# Nanobody mutations against an archaeal pentapeptide repeat protein

The target is a pentapeptide repeat-containing protein from Archaea.

Target sequence: MGSDDEPKPLDWSFQGRSGADLHKAIHPNSNFKRCILEEADLTEANFEGSDFSRAAMRGANLMKSNFDNCDFRGADLRKAKMNMADFRNCKLTGADLRGIRGRYAIWQGADWWNAKVDEDLAKVLQKKWRRPESDAPSQD

Starting nanobody, numbered sequentially along the chain: EVQLVESGGGLVQAGESLRLSCAASGSIASAEFLGWYRQPPGKQREGVAAISSDGSTKYAESVKGRFAISKANAKNTVYLQMNSLRPEDTAVYYCKVEIDDDDYWGQGTQVTVSS

Here is the predicted structure of the unmutated complex.
């Protein structure tokens, strides 16, 4: 094989892909904006740099996957499984993270405080992945 | 806070047409996205038709040429014209409107197409 092994970007914007099997998929820098991925299997995959903004991902399984630098703004991730997933540098404004299971997930650089999170989860995230003081709202 | 109410569904024969309406309780003129989705019996919800803020439209492959999405900003209403209906178009149809960082969904209207 030659020197070009880069995975091709995928464009599934506005597609209905509920229950899709993306286990071990490699689709960095891909477009899933407004994709319906409810109950989809995105485990052990690499989506680094991808756009999931406004995606419907209720109950999706994201365990052990790389979402570094992904856009999840406005995404519905309620009840998703995220154990051991990498969410470094994700945009989470307006995302709905209520009911997730995310033991050992990585949130460095992600703005989880701009997402809808359960109170229990917010306490865990504030302890380990602290909201920077410079970003804190003036009224807290 | 925008509420969406779909109407125009019902029972029709294959080959007939229906026009769905989605009335919003507030302005849709600034919406970034206006769309119709459907959930067939026993299946997951799927996208049907959409208008983006730049006026461009997208359609599911299964409905291209038969369905047309439109809007009337003055009436705060999104429409879905459904022609040449087939039994596989049977579903609950939902409208969605995205304004700023908020998503709004209707409660759905049933469309049933008999052969």

Every structure here is computed, and effects on binding are judged from those models rather than measured.

## Glu98→Asn/Asp102→Pro

What happens when the starting nanobody trades two CDR3 acids for asparagine and proline?

Prediction: Affinity is expected to fall, so the starting sequence remains the working design. Binder Glu98 forms salt bridges with target Arg34 and Arg54, while binder Asp102 only grazes the latter. The mutant cannot be placed reliably, perhaps because neutral asparagine loses the charge pairing, although proline may also distort the loop.

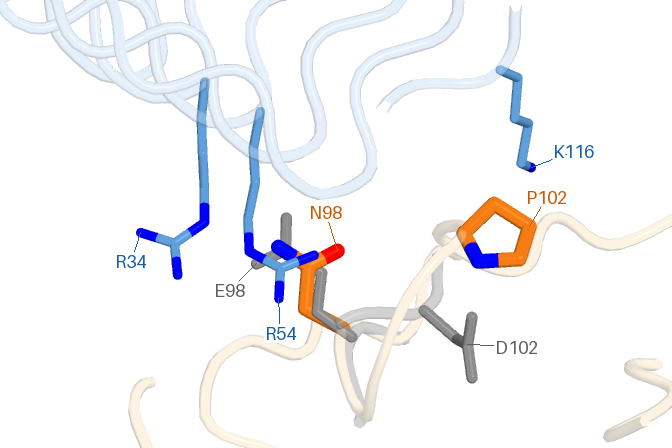
Glu98→Asn/Asp102→Pro overlaid on the earlier pose, with old side chains gray, new ones orange, and target Arg34, Arg54 and Lys116 blue. The close-ups each come from a single predicted structure, whose polar contacts are dashed; the description keeps to bonds found in a majority of the models.

## Glu32→Gln/Ala50→Trp/Glu98→Thr

How does the binder fare with one mutation in each CDR?

Prediction: The modelled interface deteriorates, and no dependable binding mode emerges. Originally, binder Glu32 brushes target Arg34 and binder Ala50 rests against target Phe14. Tryptophan could crowd that ring, and threonine cannot reproduce the salt bridges of Glu98, but these effects cannot be separated.

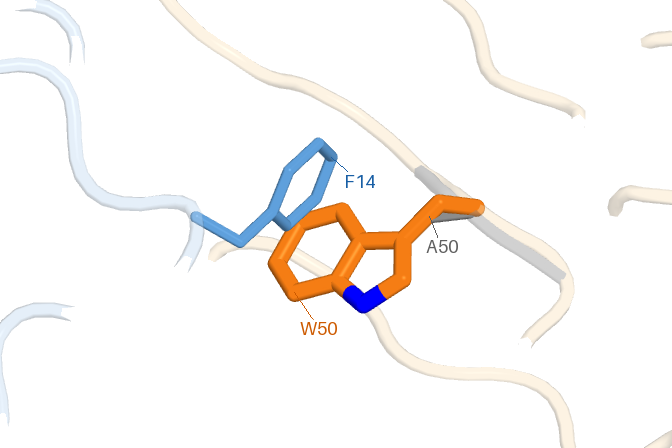
Ala50→Trp overlaid on the earlier pose, beside target Phe14.

## Phe33→Tyr/Asp102→Gly

What follows from adding a hydroxyl in CDR1 and removing a side chain in CDR3?

Prediction: This pair is expected to reduce affinity. Binder Phe33 lies against target Phe14 and Arg34, whereas the mutant's placement is uncertain. The hydroxyl may be awkward to accommodate there, or glycine may loosen CDR3.

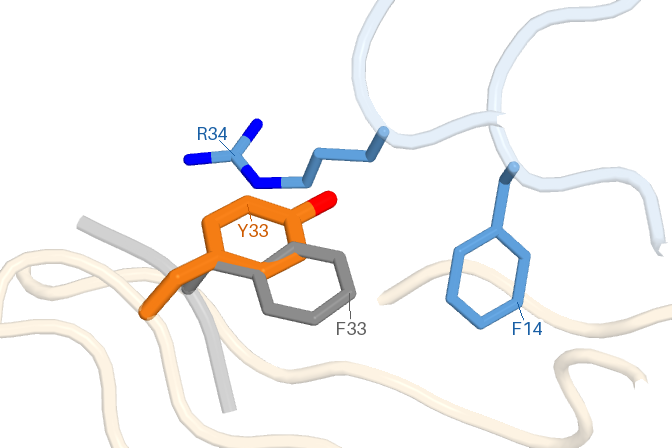
Phe33→Tyr with target Phe14 and Arg34.

## Ser52→Met/Lys96→Ser

What is the effect of a longer side chain in CDR2 and a shorter, uncharged one in CDR3?

Prediction: The modelled interface improves, and this mutant becomes the working design. Binder Ser52 has no consistent partner, while Met52 lightly touches target Ser13 and Phe14. Binder position 96 shifts its faint contact from target Arg54 to Arg34.

Elsewhere, framework Tyr37 and Gln44 gain hydrogen bonds to target Arg34 and Glu38, respectively, and give up packing against target Ile36 and Ser18. Binder Glu98 adds a salt bridge to target Lys33 and loses its packing, though not its bridge, with Arg34. Removing a lysine near this basic patch plausibly eases repulsion, but methionine may contribute too.

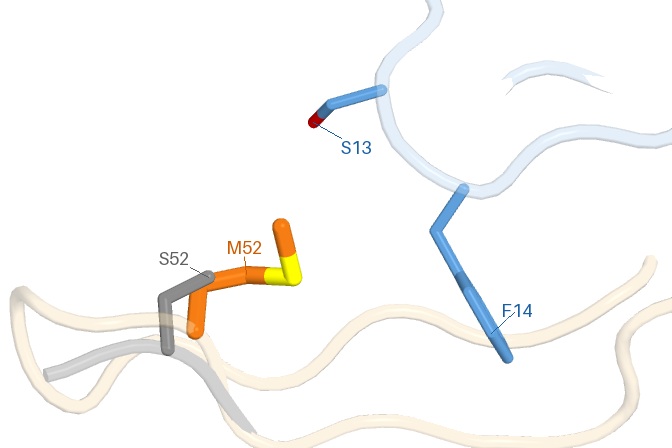
Ser52→Met with target Ser13 and Phe14, the old binder overlaid on the new pose.

## Phe33→Ile/Asp102→Glu/Asp103→Lys

What if CDR1 takes an isoleucine while one CDR3 acid lengthens and its neighbour turns basic?

Prediction: A large loss of affinity is expected. In the working design, Asp103 forms a salt bridge with target Arg34 and lies against Arg54, so lysine would face two like charges. That repulsion, possibly with altered packing at binder position 33, may explain why no convincing complex forms.

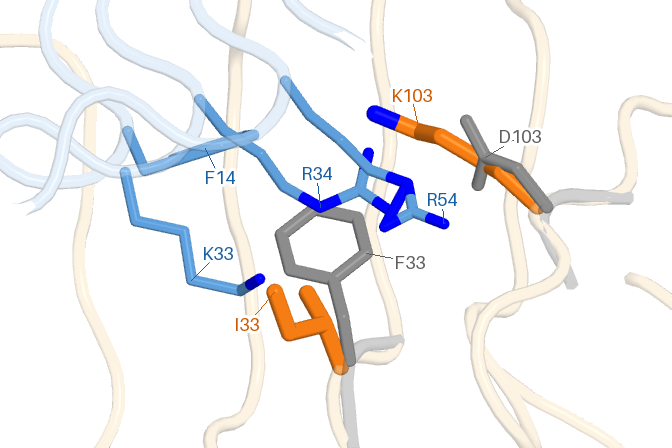
Asp103→Lys/Phe33→Ile overlaid on the earlier pose, with target Phe14, Lys33, Arg34 and Arg54.

## Phe33→Tyr/Glu98→Trp

How do tyrosine in CDR1 and tryptophan in CDR3 suit this surface?

Prediction: The modelled interface deteriorates sharply. Binder Glu98 pairs with target Lys33, Arg34 and Arg54, and the mutant has no trustworthy pose. Aromatic rings can stack against arginine, but tryptophan probably cannot replace an acid serving this whole cluster. The tyrosine may add to the cost.

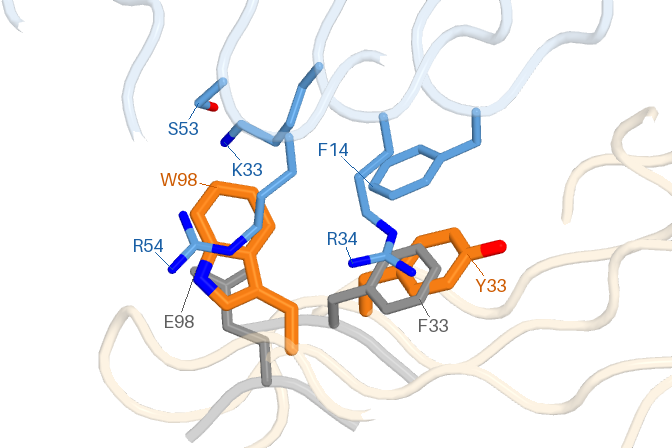
Glu98→Trp/Phe33→Tyr with target Phe14, Lys33, Arg34, Ser53 and Arg54.

## Glu98→Trp/Asp103→Arg

What results when the same tryptophan is paired with an arginine in CDR3?

Prediction: Expected affinity drops steeply. Both replaced acids form salt bridges with target Arg34, and the mutant finds no settled position. It probably suffers from bringing bulk and positive charge to an already positive patch.

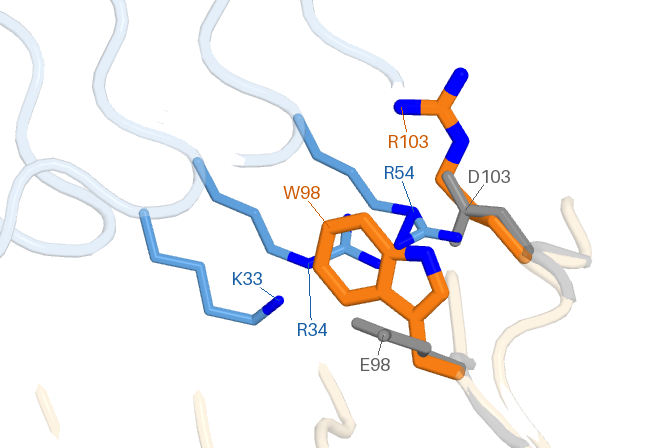
Glu98→Trp/Asp103→Arg overlaid on the earlier pose, with target Lys33, Arg34 and Arg54.

## Glu98→Asp/Asp103→Thr

What changes if one CDR3 acid is shortened and another becomes threonine?

Prediction: These mutations are expected to reduce affinity, and the new contacts are unresolved. Aspartate keeps the charge of binder Glu98 but may not reach all its basic partners. Threonine cannot maintain the salt bridge from position 103 to target Arg34, so either mutation could be responsible.

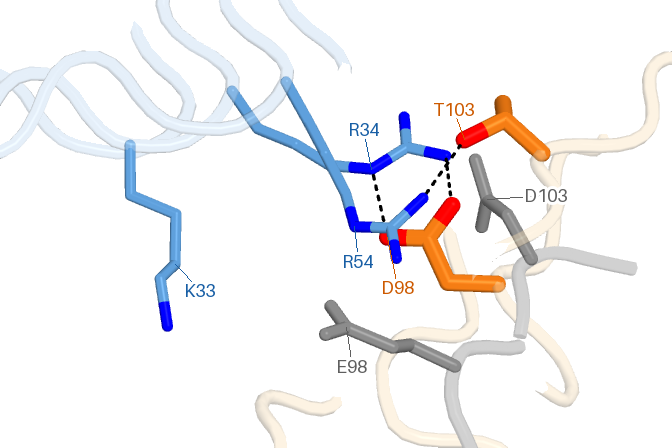
Glu98→Asp/Asp103→Thr with target Lys33, Arg34 and Arg54.

## Phe33→Ile/Ser96→Thr

How does the working design respond to two beta-branched side chains?

Prediction: The modelled interface becomes much worse. Beforehand, binder Phe33 sits against target Phe14 and Arg34, and binder Ser96 skims Arg34; afterwards, the pose is unreliable. Side-chain shape may matter, but the contacts do not explain so large a loss.

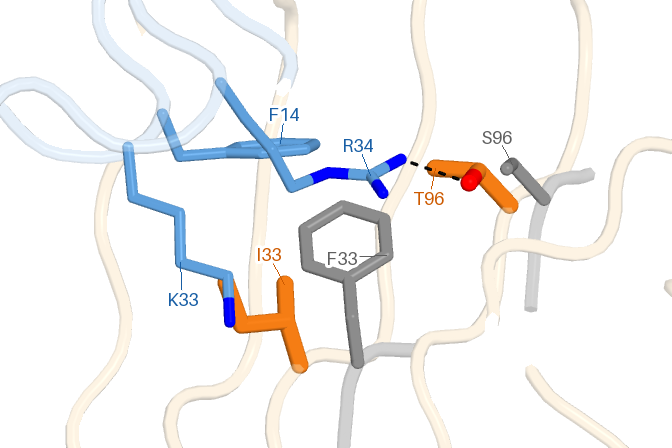
Phe33→Ile/Ser96→Thr with target Phe14, Lys33 and Arg34.

## Glu98→Asn/Asp103→Gly

What do asparagine and glycine do in place of these CDR3 acids?

Prediction: They are expected to reduce affinity greatly. The carboxylates that pair with target Lys33, Arg34 and Arg54 disappear, as does any clear binding mode. Since neither mutation adds bulk or a positive side chain, lost attraction is a likely cause, perhaps compounded by glycine's flexibility.

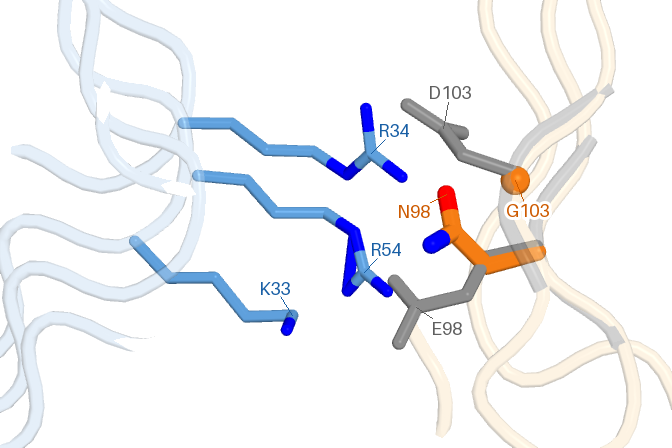
Glu98→Asn/Asp103→Gly overlaid on the earlier pose, with target Lys33, Arg34 and Arg54.

## Ser96→Arg/Asp103→Asn

What happens when CDR3 gains an arginine and swaps an acid for its amide?

Prediction: Weaker binding is predicted, with no well-defined complex. Binder Ser96 lies just within reach of target Arg34, which binder Asp103 engages in a salt bridge. Both mutations make the loop more positive, which probably suits that arginine poorly.

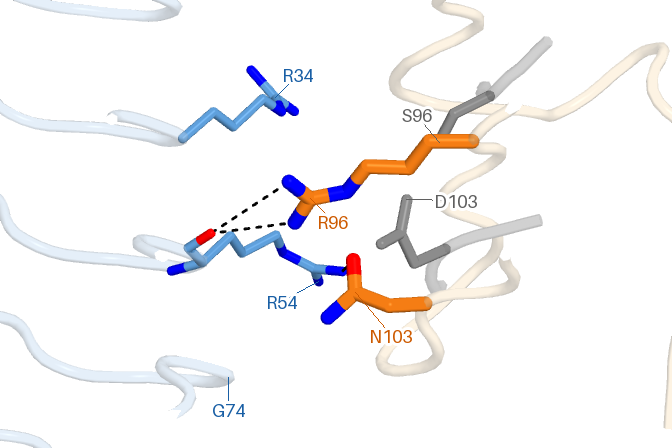
Asp103→Asn/Ser96→Arg with target Arg34, Arg54 and Gly74.

## Ala50→Ile/Lys58→Val/Glu98→Asp

How do two branched hydrophobic residues in CDR2 combine with a shorter CDR3 acid?

Prediction: The modelled interface deteriorates severely. In the working design, Lys58 forms a salt bridge with target Asp11, and binder Ala50 meets target Phe14. The mutant's contacts are uncertain, but valine cannot keep that bridge, isoleucine may crowd the ring, and aspartate may fall short of the basic patch.

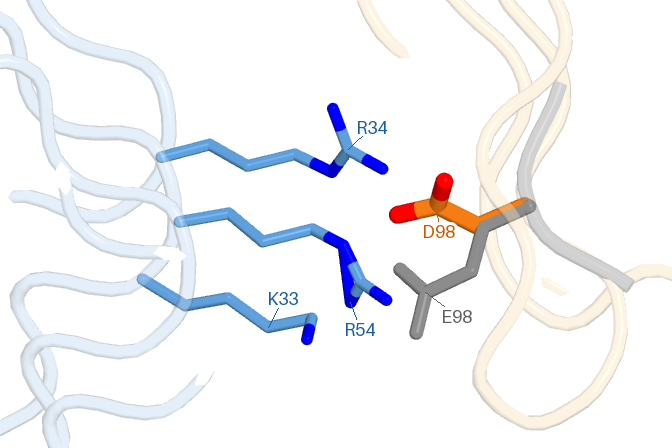
Glu98→Asp overlaid on the earlier pose, with target Lys33, Arg34 and Arg54.

## Ala50→Ile/Asp101→Ala

What if that CDR2 isoleucine comes with an alanine in CDR3 instead?

Prediction: Affinity is expected to fall substantially, and the binder cannot be positioned with confidence. Binder Asp101 has a backbone hydrogen bond to target Arg54, which alanine could in principle retain. Suspicion therefore leans toward extra bulk at position 50, against target Phe14, although that mutation is not tested alone.

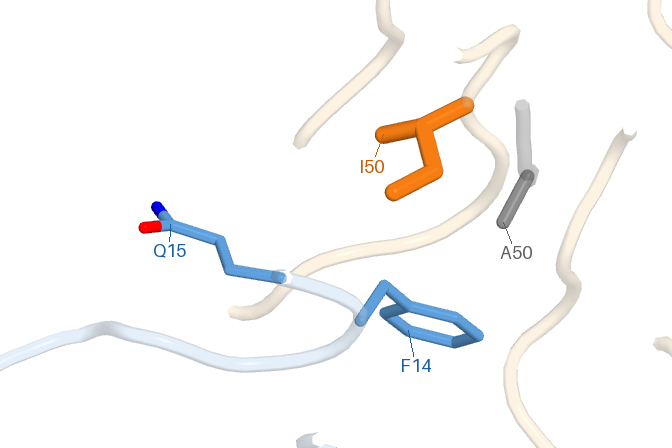
Ala50→Ile with target Phe14 and Gln15.

## Phe33→Lys/Ser96→Asp

What comes of a new positive charge in CDR1 and a negative one in CDR3?

Prediction: The result is a far poorer modelled interface, lacking a credible pose. Lysine replaces a nonpolar contact with target Phe14 and Arg34 and may be repelled by the arginine. An acid at binder position 96 looks complementary to Arg34, yet any benefit fails to rescue the pair.

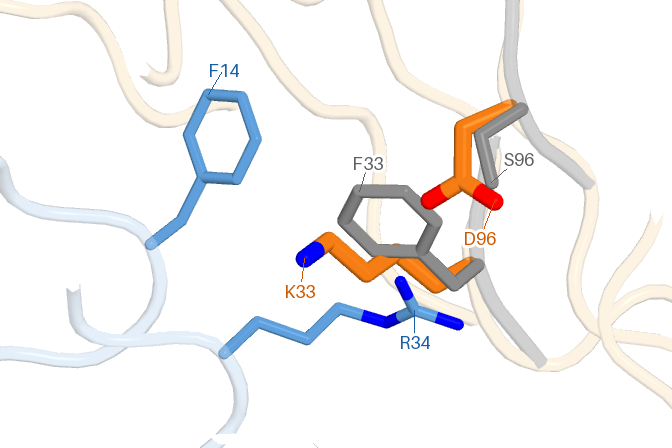
Phe33→Lys/Ser96→Asp overlaid on the earlier pose, with target Phe14 and Arg34.

## Ser96→Leu/Asp101→Ile

How does the binder fare when two polar CDR3 residues become aliphatic?

Prediction: This pair is expected to enhance affinity, and both mutations join the working design. Binder Ile101 keeps the backbone hydrogen bond to target Arg54 and adds packing against target Arg73. Binder Leu96, like the serine before it, only grazes target Arg34.

The gain comes although framework Tyr37 and Gln44 lose their hydrogen bonds and binder Glu98 no longer packs against target Arg54. Arginine's hydrocarbon stem can support nonpolar contact, so the isoleucine may supply the advantage, though leucine's share is unknown.

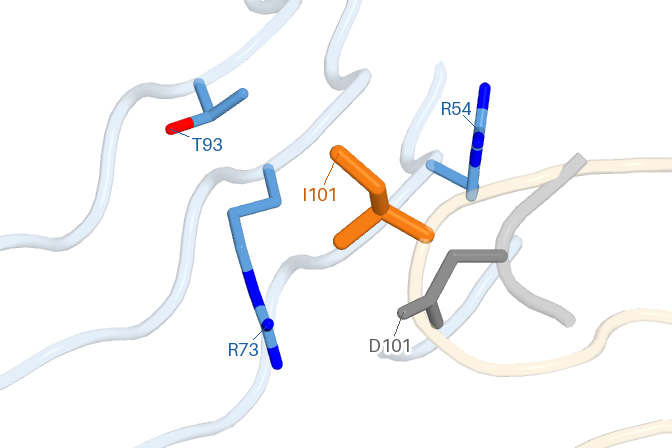
Asp101→Ile with target Arg54, Arg73 and Thr93.

## Phe33→Ile/Lys58→His/Leu96→Phe

What follows when CDR1 loses a ring while CDR2 and CDR3 each gain one?

Prediction: The modelled interface deteriorates markedly, leaving the binder's position in doubt. Binder Lys58 pairs with target Asp11 and lies along Phe14, roles that a shorter, mostly neutral histidine probably fills poorly. The other two mutations may also disturb the fit around target Arg34.

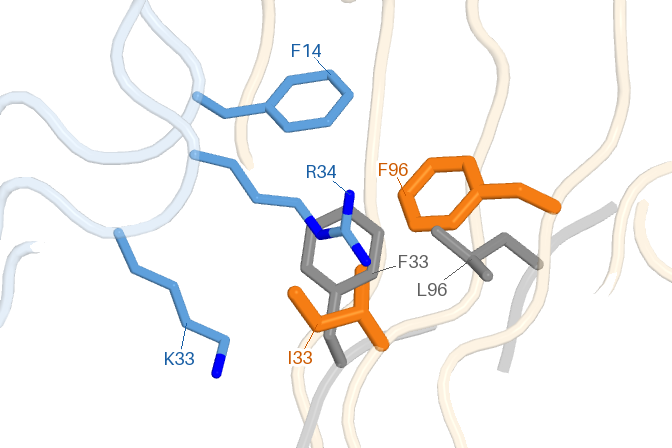
Phe33→Ile/Leu96→Phe with target Phe14, Lys33 and Arg34.

## Met52→Lys/Lys58→Met

What happens if methionine and lysine trade places within CDR2?

Prediction: Much weaker binding is expected, and no reliable arrangement is found. Methionine at 58 cannot form the salt bridge to target Asp11. Binder Met52 brushes target Ser13 and Lys33, so a lysine there may meet repulsion. Net charge is unchanged, suggesting that where a charge sits matters.

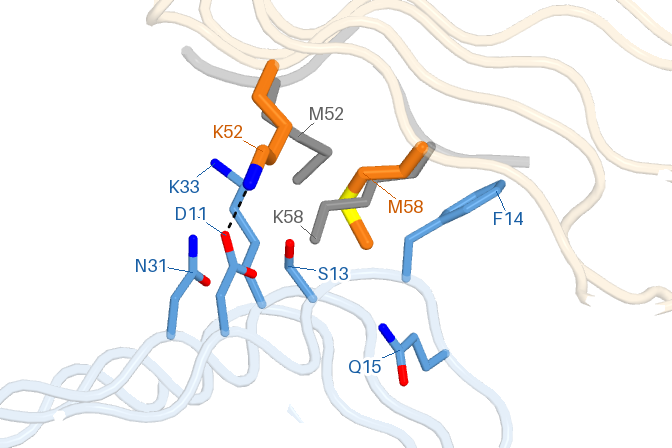
Lys58→Met/Met52→Lys with target residues including Asp11, Ser13, Phe14 and Lys33.

## Phe33→Val/Asp102→Arg/Asp103→Glu

What is the effect of valine in CDR1 together with an arginine and a longer acid in CDR3?

Prediction: The modelled interface improves greatly, and all three mutations are kept. Binder Val33 packs against target Lys33 and Arg34, where phenylalanine met Phe14 and Arg34. Binder Glu103 preserves salt bridges to target Arg34 and Arg54 and adds packing against Arg54, which position 102 still only skims. Binder Tyr37 regains its hydrogen bond to target Arg34, and binder Leu96 now rests against that arginine.

The smaller valine and longer acid may let the binder settle more closely, with Arg102 peripheral enough to be tolerated. No single mutation can be given the credit.

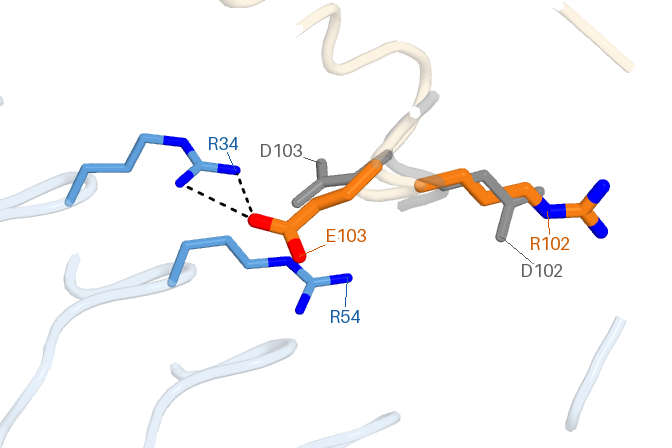
Asp103→Glu/Asp102→Arg with target Arg34 and Arg54.

## The final design and what the target wants

The best design overall carries Phe33→Val/Ser52→Met/Lys96→Leu/Asp101→Ile/Asp102→Arg/Asp103→Glu. Its interface is confidently modelled and predicted to be far better than the starting one.

Final sequence: EVQLVESGGGLVQAGESLRLSCAASGSIASAEVLGWYRQPPGKQREGVAAIMSDGSTKYAESVKGRFAISKANAKNTVYLQMNSLRPEDTAVYYCLVEIDIREYWGQGTQVTVSS

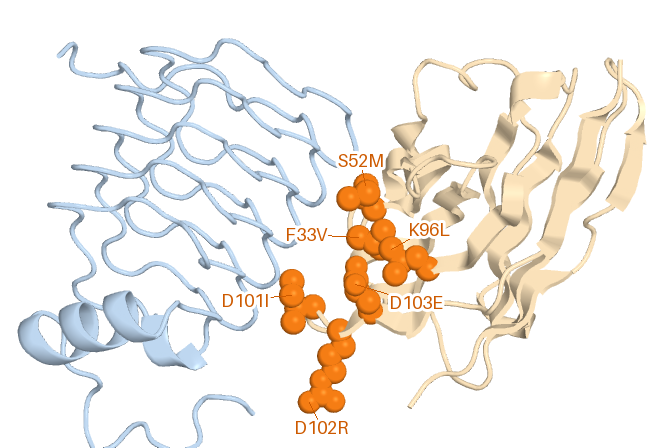
The whole final complex, with the target pale blue, the binder pale orange and side chains that differ from the start as orange spheres.

The predictions favor acids at binder positions 98 and 103, facing the target's basic patch. In the final design, Glu98 pairs with target Lys33 and Arg34, and Glu103 with target Arg34 and Arg54. Every mutant that replaces Glu98, even with aspartate, or removes the charge at 103 fares worse. Acids are dispensable at binder positions 101 and 102.

Around these charges, the models favor aliphatic packing: Val33 and Leu96 against target Arg34, and Ile101 against target Arg54 and Arg73. Binder position 33 need not be aromatic, although the contacts do not explain why valine appears in an improved mutant and isoleucine only in poorer ones.

Target Phe14 anchors a second patch, met by binder Tyr37, a small Ala50 and Lys58. That lysine also forms a salt bridge with target Asp11 and a hydrogen bond with Ser13.

Because the mutations come in groups, these preferences are inferences. On balance, the predictions favor keeping Glu98 and Lys58 while avoiding bulk at 50, positive charge at 33 or 96, and neutral or basic residues at 103.